User: The target is a DUF3800 domain-containing protein from Streptosporangiaceae.

Target sequence: MKHAFVDESARGGYLICAVAIAPADLPASRRALRKLCKPGQQRIHMASESDSRRREILSMIDGIEVAAHVYQAELAKSAQRVVRDDCFRAAVPSLIAMGVSRLIIESCNQDRQDRLVIHEALSKADAHDLLVYGHDRPALEPLLWVPDALAWAYGKGGDWRRRTRGAIQGVIKV

Starting minibinder: MVELKKLAEDTYEIQKDGKPAAHIRDLNDEFFVLSVNKKGESTTDLVDRKDIKKVIKELMEKLK

Predicted structure:
């Protein structure tokens, strides 16, 4: 069984990145991620980092045993909450098929809507007993920094996207 | 049957009849992170390290 961590990017289009990892790898991955923080820094946030730091962060992520998948909206510039919902509707059955049993999403102002959409998707799949889902803050859960970094880099494109190819194993058009 | 399973060095799971009921993570010197599942949806709280054994015991008893 795997645990998944999710974040979004709206750079050049809307996507979510889901990062799946085995529970046995969680402690070492959290320790490695925390070492990236400067004194007083509570979380890594890719959009707020220099390019030199961004390269360092992606290099460290390459050393973590993760499987990431991108769910990308086909429609440009639809209302962001609508495309977000469509991404989760696609992601939920996909994550269940991969053996994900726990799904943690970066908390935002859409937490209630996320829960409604995920609950509905689980009900349609008759799989509500197989997946626990919720939200957490990046300051408390370093594993949320991984999808933040991968989503940023993939959405940015070019060389940044190429740096995600060790972690991103699939891109699903929504 | 209610069981406490160690998933990793810093991560534990309370299972009822093999299904996840709660998730516990060792956060730091002061706190654990506790997530309690209610019909698939989990809610997360910080629990003082000194209280975690009591909280786990009470939750497991409640789930029986």
């Amino acid at each position: 069984m795997k645990h998944a961590f999710v974040d979004e990017s709206a750079r050049g289009g809307y996507l979510i990145c889901a990062v799946a990892i085995a529970p046995a790898d969680l402690p070492a991955s959290r320790r490695a991620l925390r070492k990236l923080c400067k004194p007083g820094q509570q979380r890594i946030h890719m959009a707020s980092e220099s390019d030199s730091r961004r390269r360092e962060i992606l290099s460290m992520i390459d050393g973590i045993e993760v499987a990431a998948h991108v769910y990308q909206a086909e429609l440009a510039k639809s209302a962001q909450r609508v495309v977000r919902d469509d991404c989760f509707r696609a992601a939920v059955p996909s994550l269940i098929a991969m053996g994900v049993s726990r799904l943690i999403i970066e908390s935002c102002n859409q937490d209630r809507q996320d829960r409604l959409v995920i609950h509905e998707a689980l009900s349609k799949a008759d799989a509500h007993d197989l997946l626990v889902y919720g939200h957490d803050r990046p300051a408390l859960e370093p594993l949320l920094w991984v999808p933040d970094a991968l989503a940023w880099a993939y959405g940015k494109g070019g060389d940044w996207r190429r740096r995600t190819r060790g972690a991103i194993q699939g891109v699903i058009k929504v | 049957m209610v069981e406490l399973k160690k998933l990793a060095e810093d991560t534990y799971e309370i299972q009822k009849d093999g299904k996840p009921a709660a998730h516990i993570r060792d956060l730091n010197d002061e706190f654990f992170v506790l997530s309690v599942n209610k019909k698939g949806e989990s809610t997360t709280d910080l629990v003082d390290r000194k209280d975690i054994k009591k909280v786990i015991k009470e939750l497991m008893e409640k789930l029986k």

Advisor: Every structure and binding outcome here is predicted, not measured.

User: Binder L7, on strand 1, only grazes target H3, P23 and A24. Does L7E favour or disfavour complex formation?

Advisor: Formation is predicted to be favoured, making this mutant the incumbent, the design that edits build on. The pose shifts, and E7 hydrogen-bonds to target H3 and rests against P23. The carboxylate probably helps by offering a polar partner that leucine cannot.

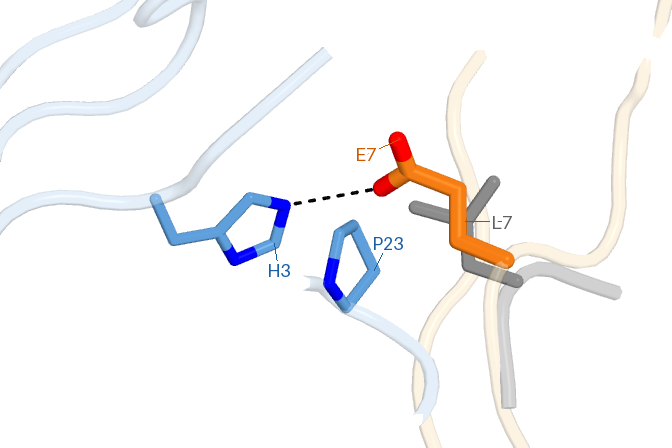
L7E beside target H3 and P23, with the old side chain gray, the new one orange and target residues blue. Dashes in these pictures mark polar contacts in a single prediction; the text follows the consensus of the predictions, so the two can differ.

User: Binder loop residue D10 forms a salt bridge with target R30. What do you anticipate from D10L?

Advisor: A large predicted decline. The binder shifts, and L10 merely brushes target P27 and R31. Losing the charge pair is the likely cost.

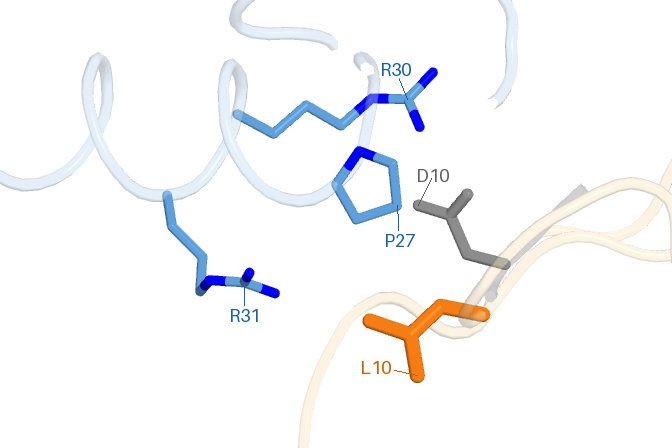
D10L with target P27, R30 and R31.

User: Binder S42, on strand 5, lies against target Y133 and hydrogen-bonds to its backbone. Where does S42D stand against the incumbent?

Advisor: Far behind in the predictions. No reliable pose emerges; aspartate may fail because it cannot donate a hydrogen bond as serine's hydroxyl does.

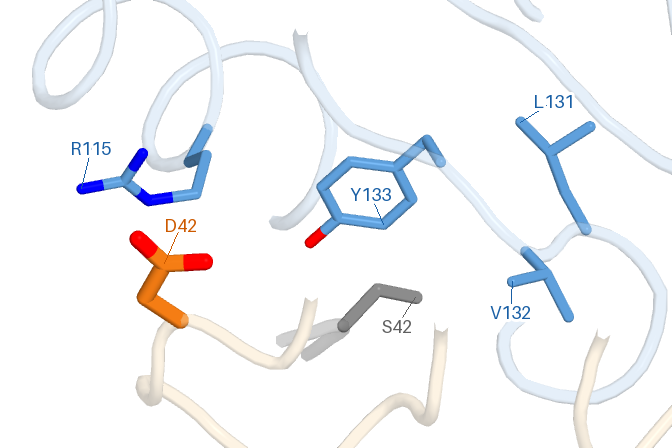
S42D laid onto the earlier pose, with target R115, L131, V132 and Y133.

User: Binder E7 contacts target H3 and P23, while Q15, on strand 2, skims target M1. Can I order E7K with Q15T without losing binding?

Advisor: No, binding is expected to drop sharply. The placement becomes uncertain. Lysine plausibly breaks the H3 bond, but neither edit is tested alone.

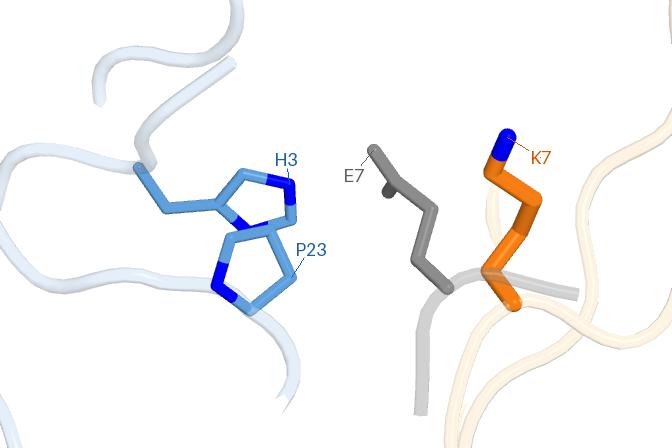
E7K with target H3 and P23.

User: Binder T11, on strand 2, scarcely reaches target H3, L26 and R30. Assess whether T11E gains or loses affinity.

Advisor: It is predicted to gain substantially and becomes the incumbent. E11 packs against target L26 and forms salt bridges with R30 and R102. Pairing with both arginines apparently outweighs losing binder D10's bridge to R30.

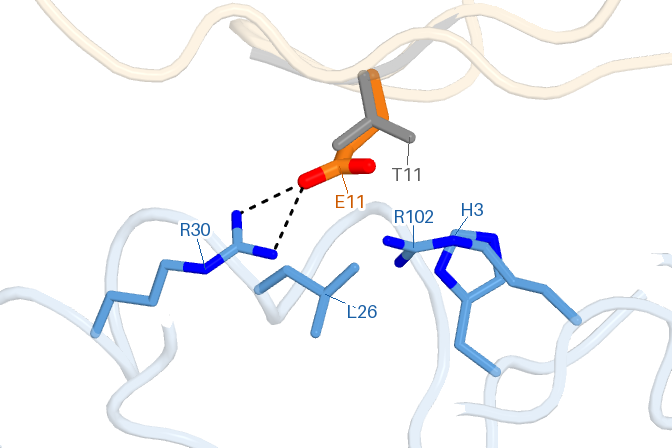
T11E with target H3, L26, R30 and R102.

User: Binder L34, on strand 4, has no lasting target contact. Does L34I favour complex formation?

Advisor: Predicted formation is about the same, so the incumbent stays. I34 makes no lasting contact either, which probably explains the tolerance.

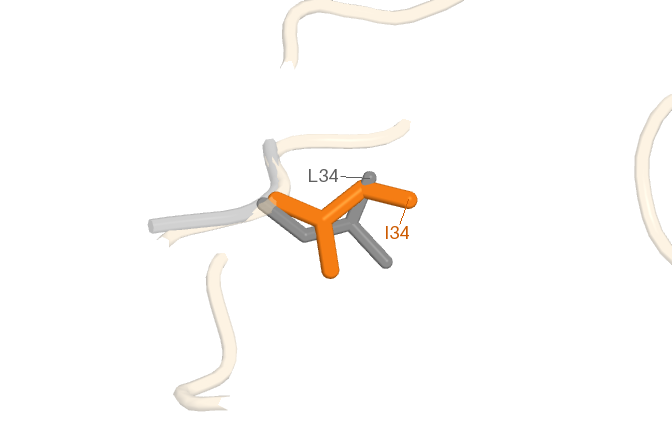
L34I, with no target residue near enough to draw.

User: Binder E41, on strand 5, lightly touches target H119 and Y133. What would E41I do?

Advisor: Modelled binding declines steeply. I41 settles against target R115 and Y133, but the pose shifts and binder E7 loses its contacts. The new packing seems a poor trade.

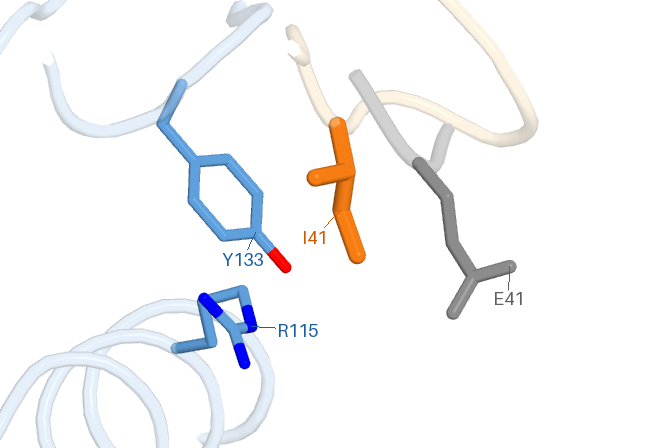
E41I with target R115 and Y133, the old binder laid onto the new pose.

User: The backbone of binder loop residue G40 hydrogen-bonds to target H128 and Y133. Binder T44, on strand 5, grazes Y133 and G134. Where does G40S with T44L stand?

Advisor: Far behind the incumbent, as computed. S40 only brushes target H119 and Y133, and L44 hardly reaches H135. The lost backbone bonds may need glycine's flexibility, though T44L could share the blame.

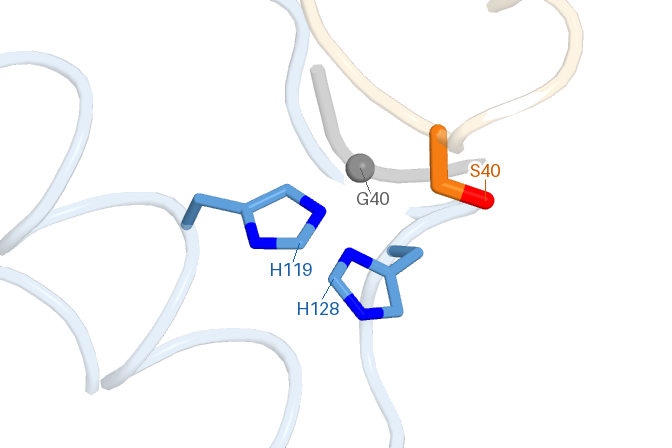
G40S with target H119 and H128.

User: Binder A8, on strand 1, and loop residue E9 both rest on target P27, and E9 pairs with R31. Is A8M with E9V safe to order?

Advisor: No, predicted binding falls heavily. With no dependable pose, crowding by methionine and loss of the salt bridge are only possible explanations.

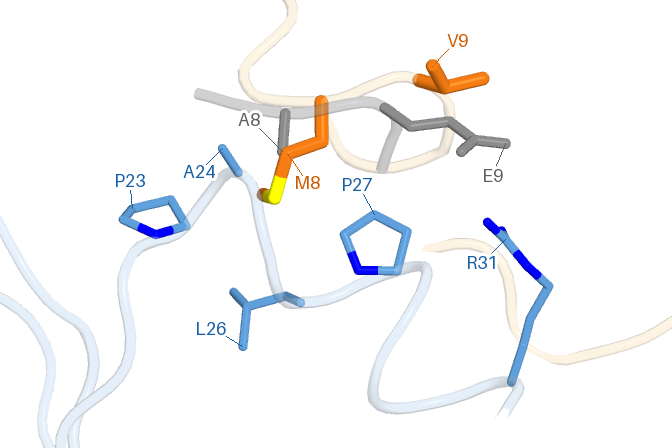
A8M and E9V with target P23, A24, L26, P27 and R31.

User: Binder H23, on strand 3, leans on target R102. Is H23R likely to gain or lose affinity?

Advisor: A large loss is predicted. R23 still meets R102, but puts two positive charges together. Repulsion may drive the accompanying shift, which strips binder E7 of its contacts.

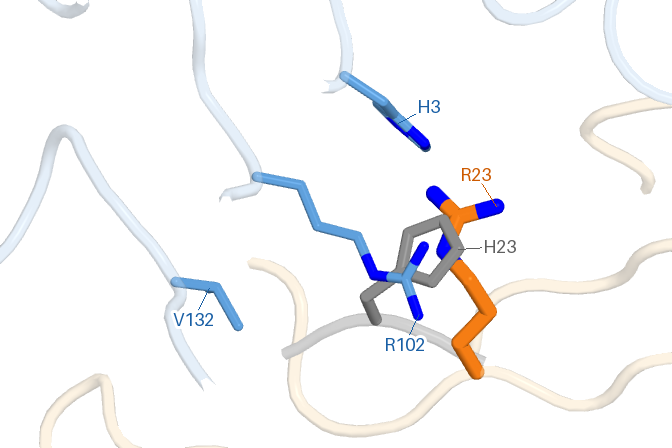
H23R with target H3, R102 and V132.

User: Binder N28, on strand 3, and L34 both lack steady target contacts. Does N28D with L34I favour or disfavour the complex?

Advisor: Neither, by prediction, so the incumbent stays. Both replacements also lack steady contacts, presumably leaving the interface undisturbed.

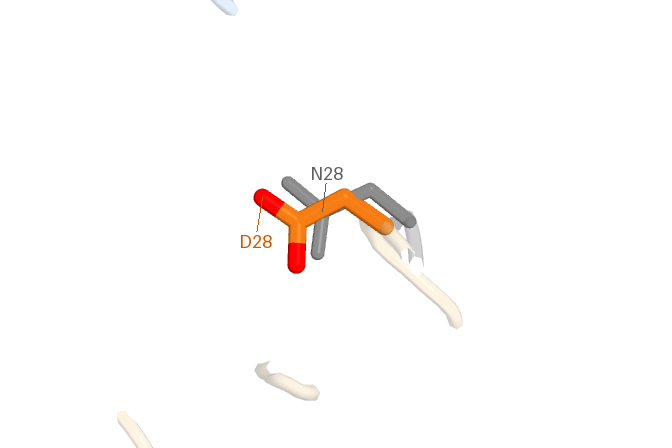
N28D, with no target residue near enough to draw.

User: Binder P20, on strand 3, nestles against target S101 and L130. What do you anticipate from P20S?

Advisor: A marked decline in predicted binding. S20 just skims target V132, the pose moves, and binder K19 also loses L130. Proline's rigid, nonpolar ring probably suits this patch better than a small polar group.

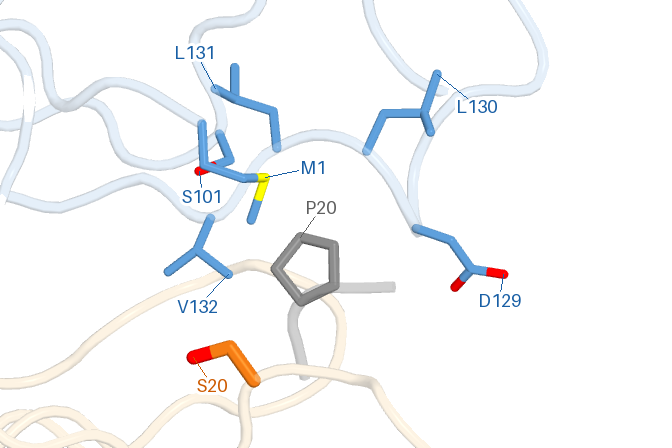
P20S with target M1, S101, D129, L130, L131 and V132.

User: Binder L27, on strand 3, sits against target L140. How does L27F compare with the incumbent?

Advisor: It is predicted to trail badly. F27 still touches L140, but binder N37 and G40 lose their hydrogen bonds to target H128. The larger ring may disturb the fit indirectly; the local contact doesn't explain it.

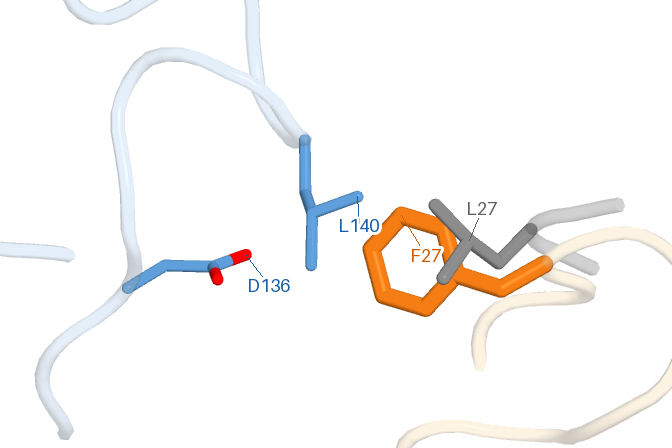
L27F with target D136 and L140.

User: Binder D45, on strand 5, makes no persistent target contact. Can I order D45E without losing binding?

Advisor: No, binding is expected to drop. E45 makes no persistent contact either, and binder A8 loses its packing against target P27. The contacts offer no clear mechanism.

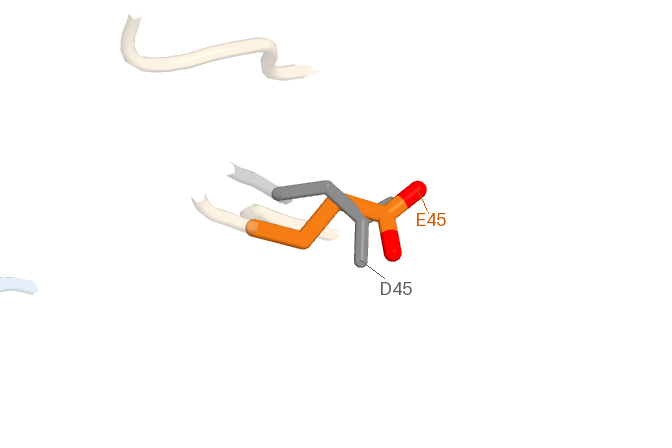
D45E, with no target residue near enough to draw.

User: Binder A8 rests on target P27. Assess the affinity of the A8I mutant.

Advisor: Predicted affinity falls considerably. I8 reaches target P23, L26 and P27, but the binder shifts, E7 loses its contacts and E11 leaves L26. Extra bulk probably displaces these neighbours, consistent with the mutant containing A8M.

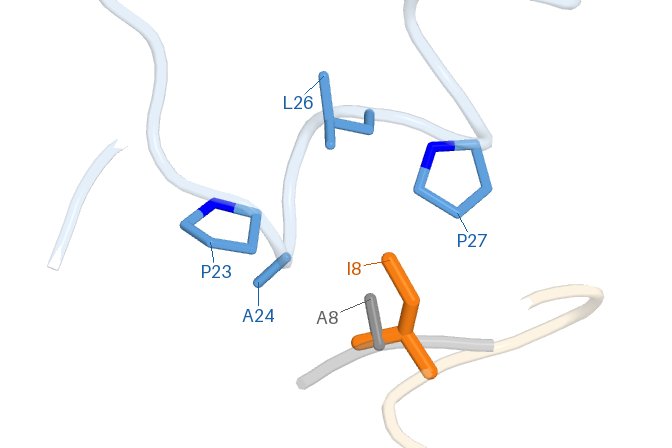
A8I with target P23, A24, L26 and P27.

User: Binder S42 holds target Y133 through packing and hydrogen bonds. Is complex formation favoured by S42V?

Advisor: It is strongly disfavoured in the predictions. V42 packs against target V132 and Y133 but loses the hydrogen bonds. Together with S42D, this suggests the small hydroxyl matters.

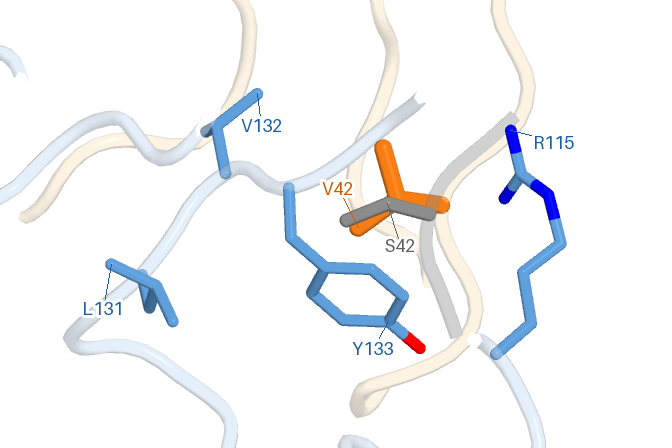
S42V with target R115, L131, V132 and Y133.

User: Binder E11 touches target L26 and bridges R30 and R102, while E13, also on strand 2, grazes target S101. What would E11D with E13R bring?

Advisor: A predicted improvement, so it becomes the incumbent. D11 keeps both salt bridges without the L26 contact, R13 lies against target M1, and binder R25 gains packing with target E141. The added packing may help, but neither edit can be credited alone.

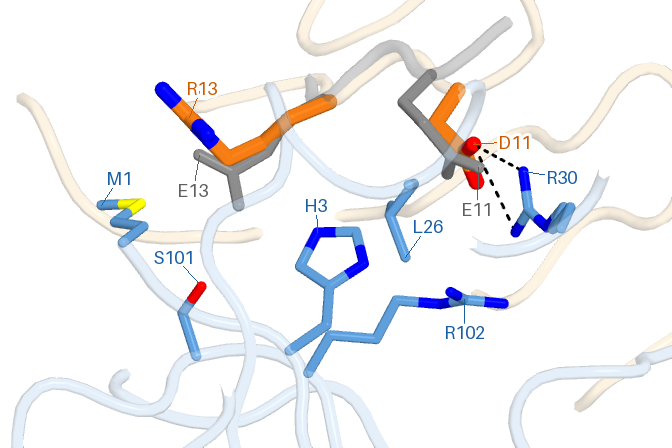
E11D and E13R with target M1, H3, L26, R30, S101 and R102.

User: Which design is best overall?

Advisor: The one carrying L7E, T11D and E13R. Its predicted binding is far better than the start's, with a confidently modelled interface.

Final sequence: MVELKKEAEDDYRIQKDGKPAAHIRDLNDEFFVLSVNKKGESTTDLVDRKDIKKVIKELMEKLK

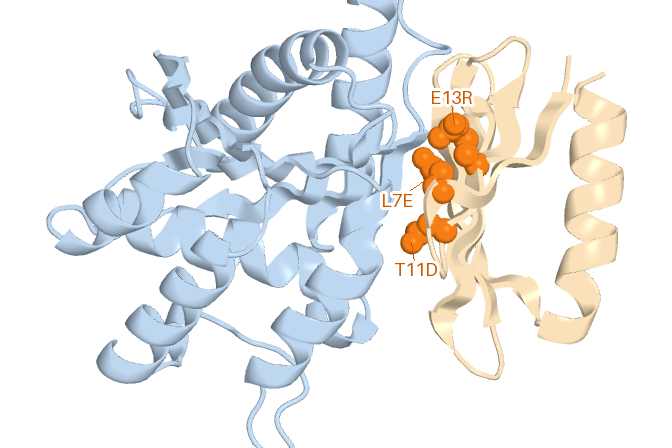
The final complex, with the target pale blue, the binder pale orange and side chains that differ from the start as orange spheres.

User: What does this target want from a binder?

Advisor: The predictions favour an acidic side chain at binder position 11, pairing with target R30 and R102, and glutamate at 7, hydrogen-bonding to target H3. Arginine at 13 is supported only alongside D11.

They also favour keeping the binder's close fits: small A8 against target P27, P20 against S101 and L130, H23 beside R102, and L27 on L140. Binder G40 and S42 supply hydrogen bonds around target H128 and Y133. Salt bridges from binder E9 to target R31, K19 to D129, and R25 to D136 and E141 persist, though none is tested alone.

Avoid extra bulk at binder positions 8 and 27, arginine at 23, and replacing the proline at 20 or serine at 42. Added hydrophobic contact, as at 8 or 41, fares poorly in the predictions when the binder shifts away from its existing polar partners.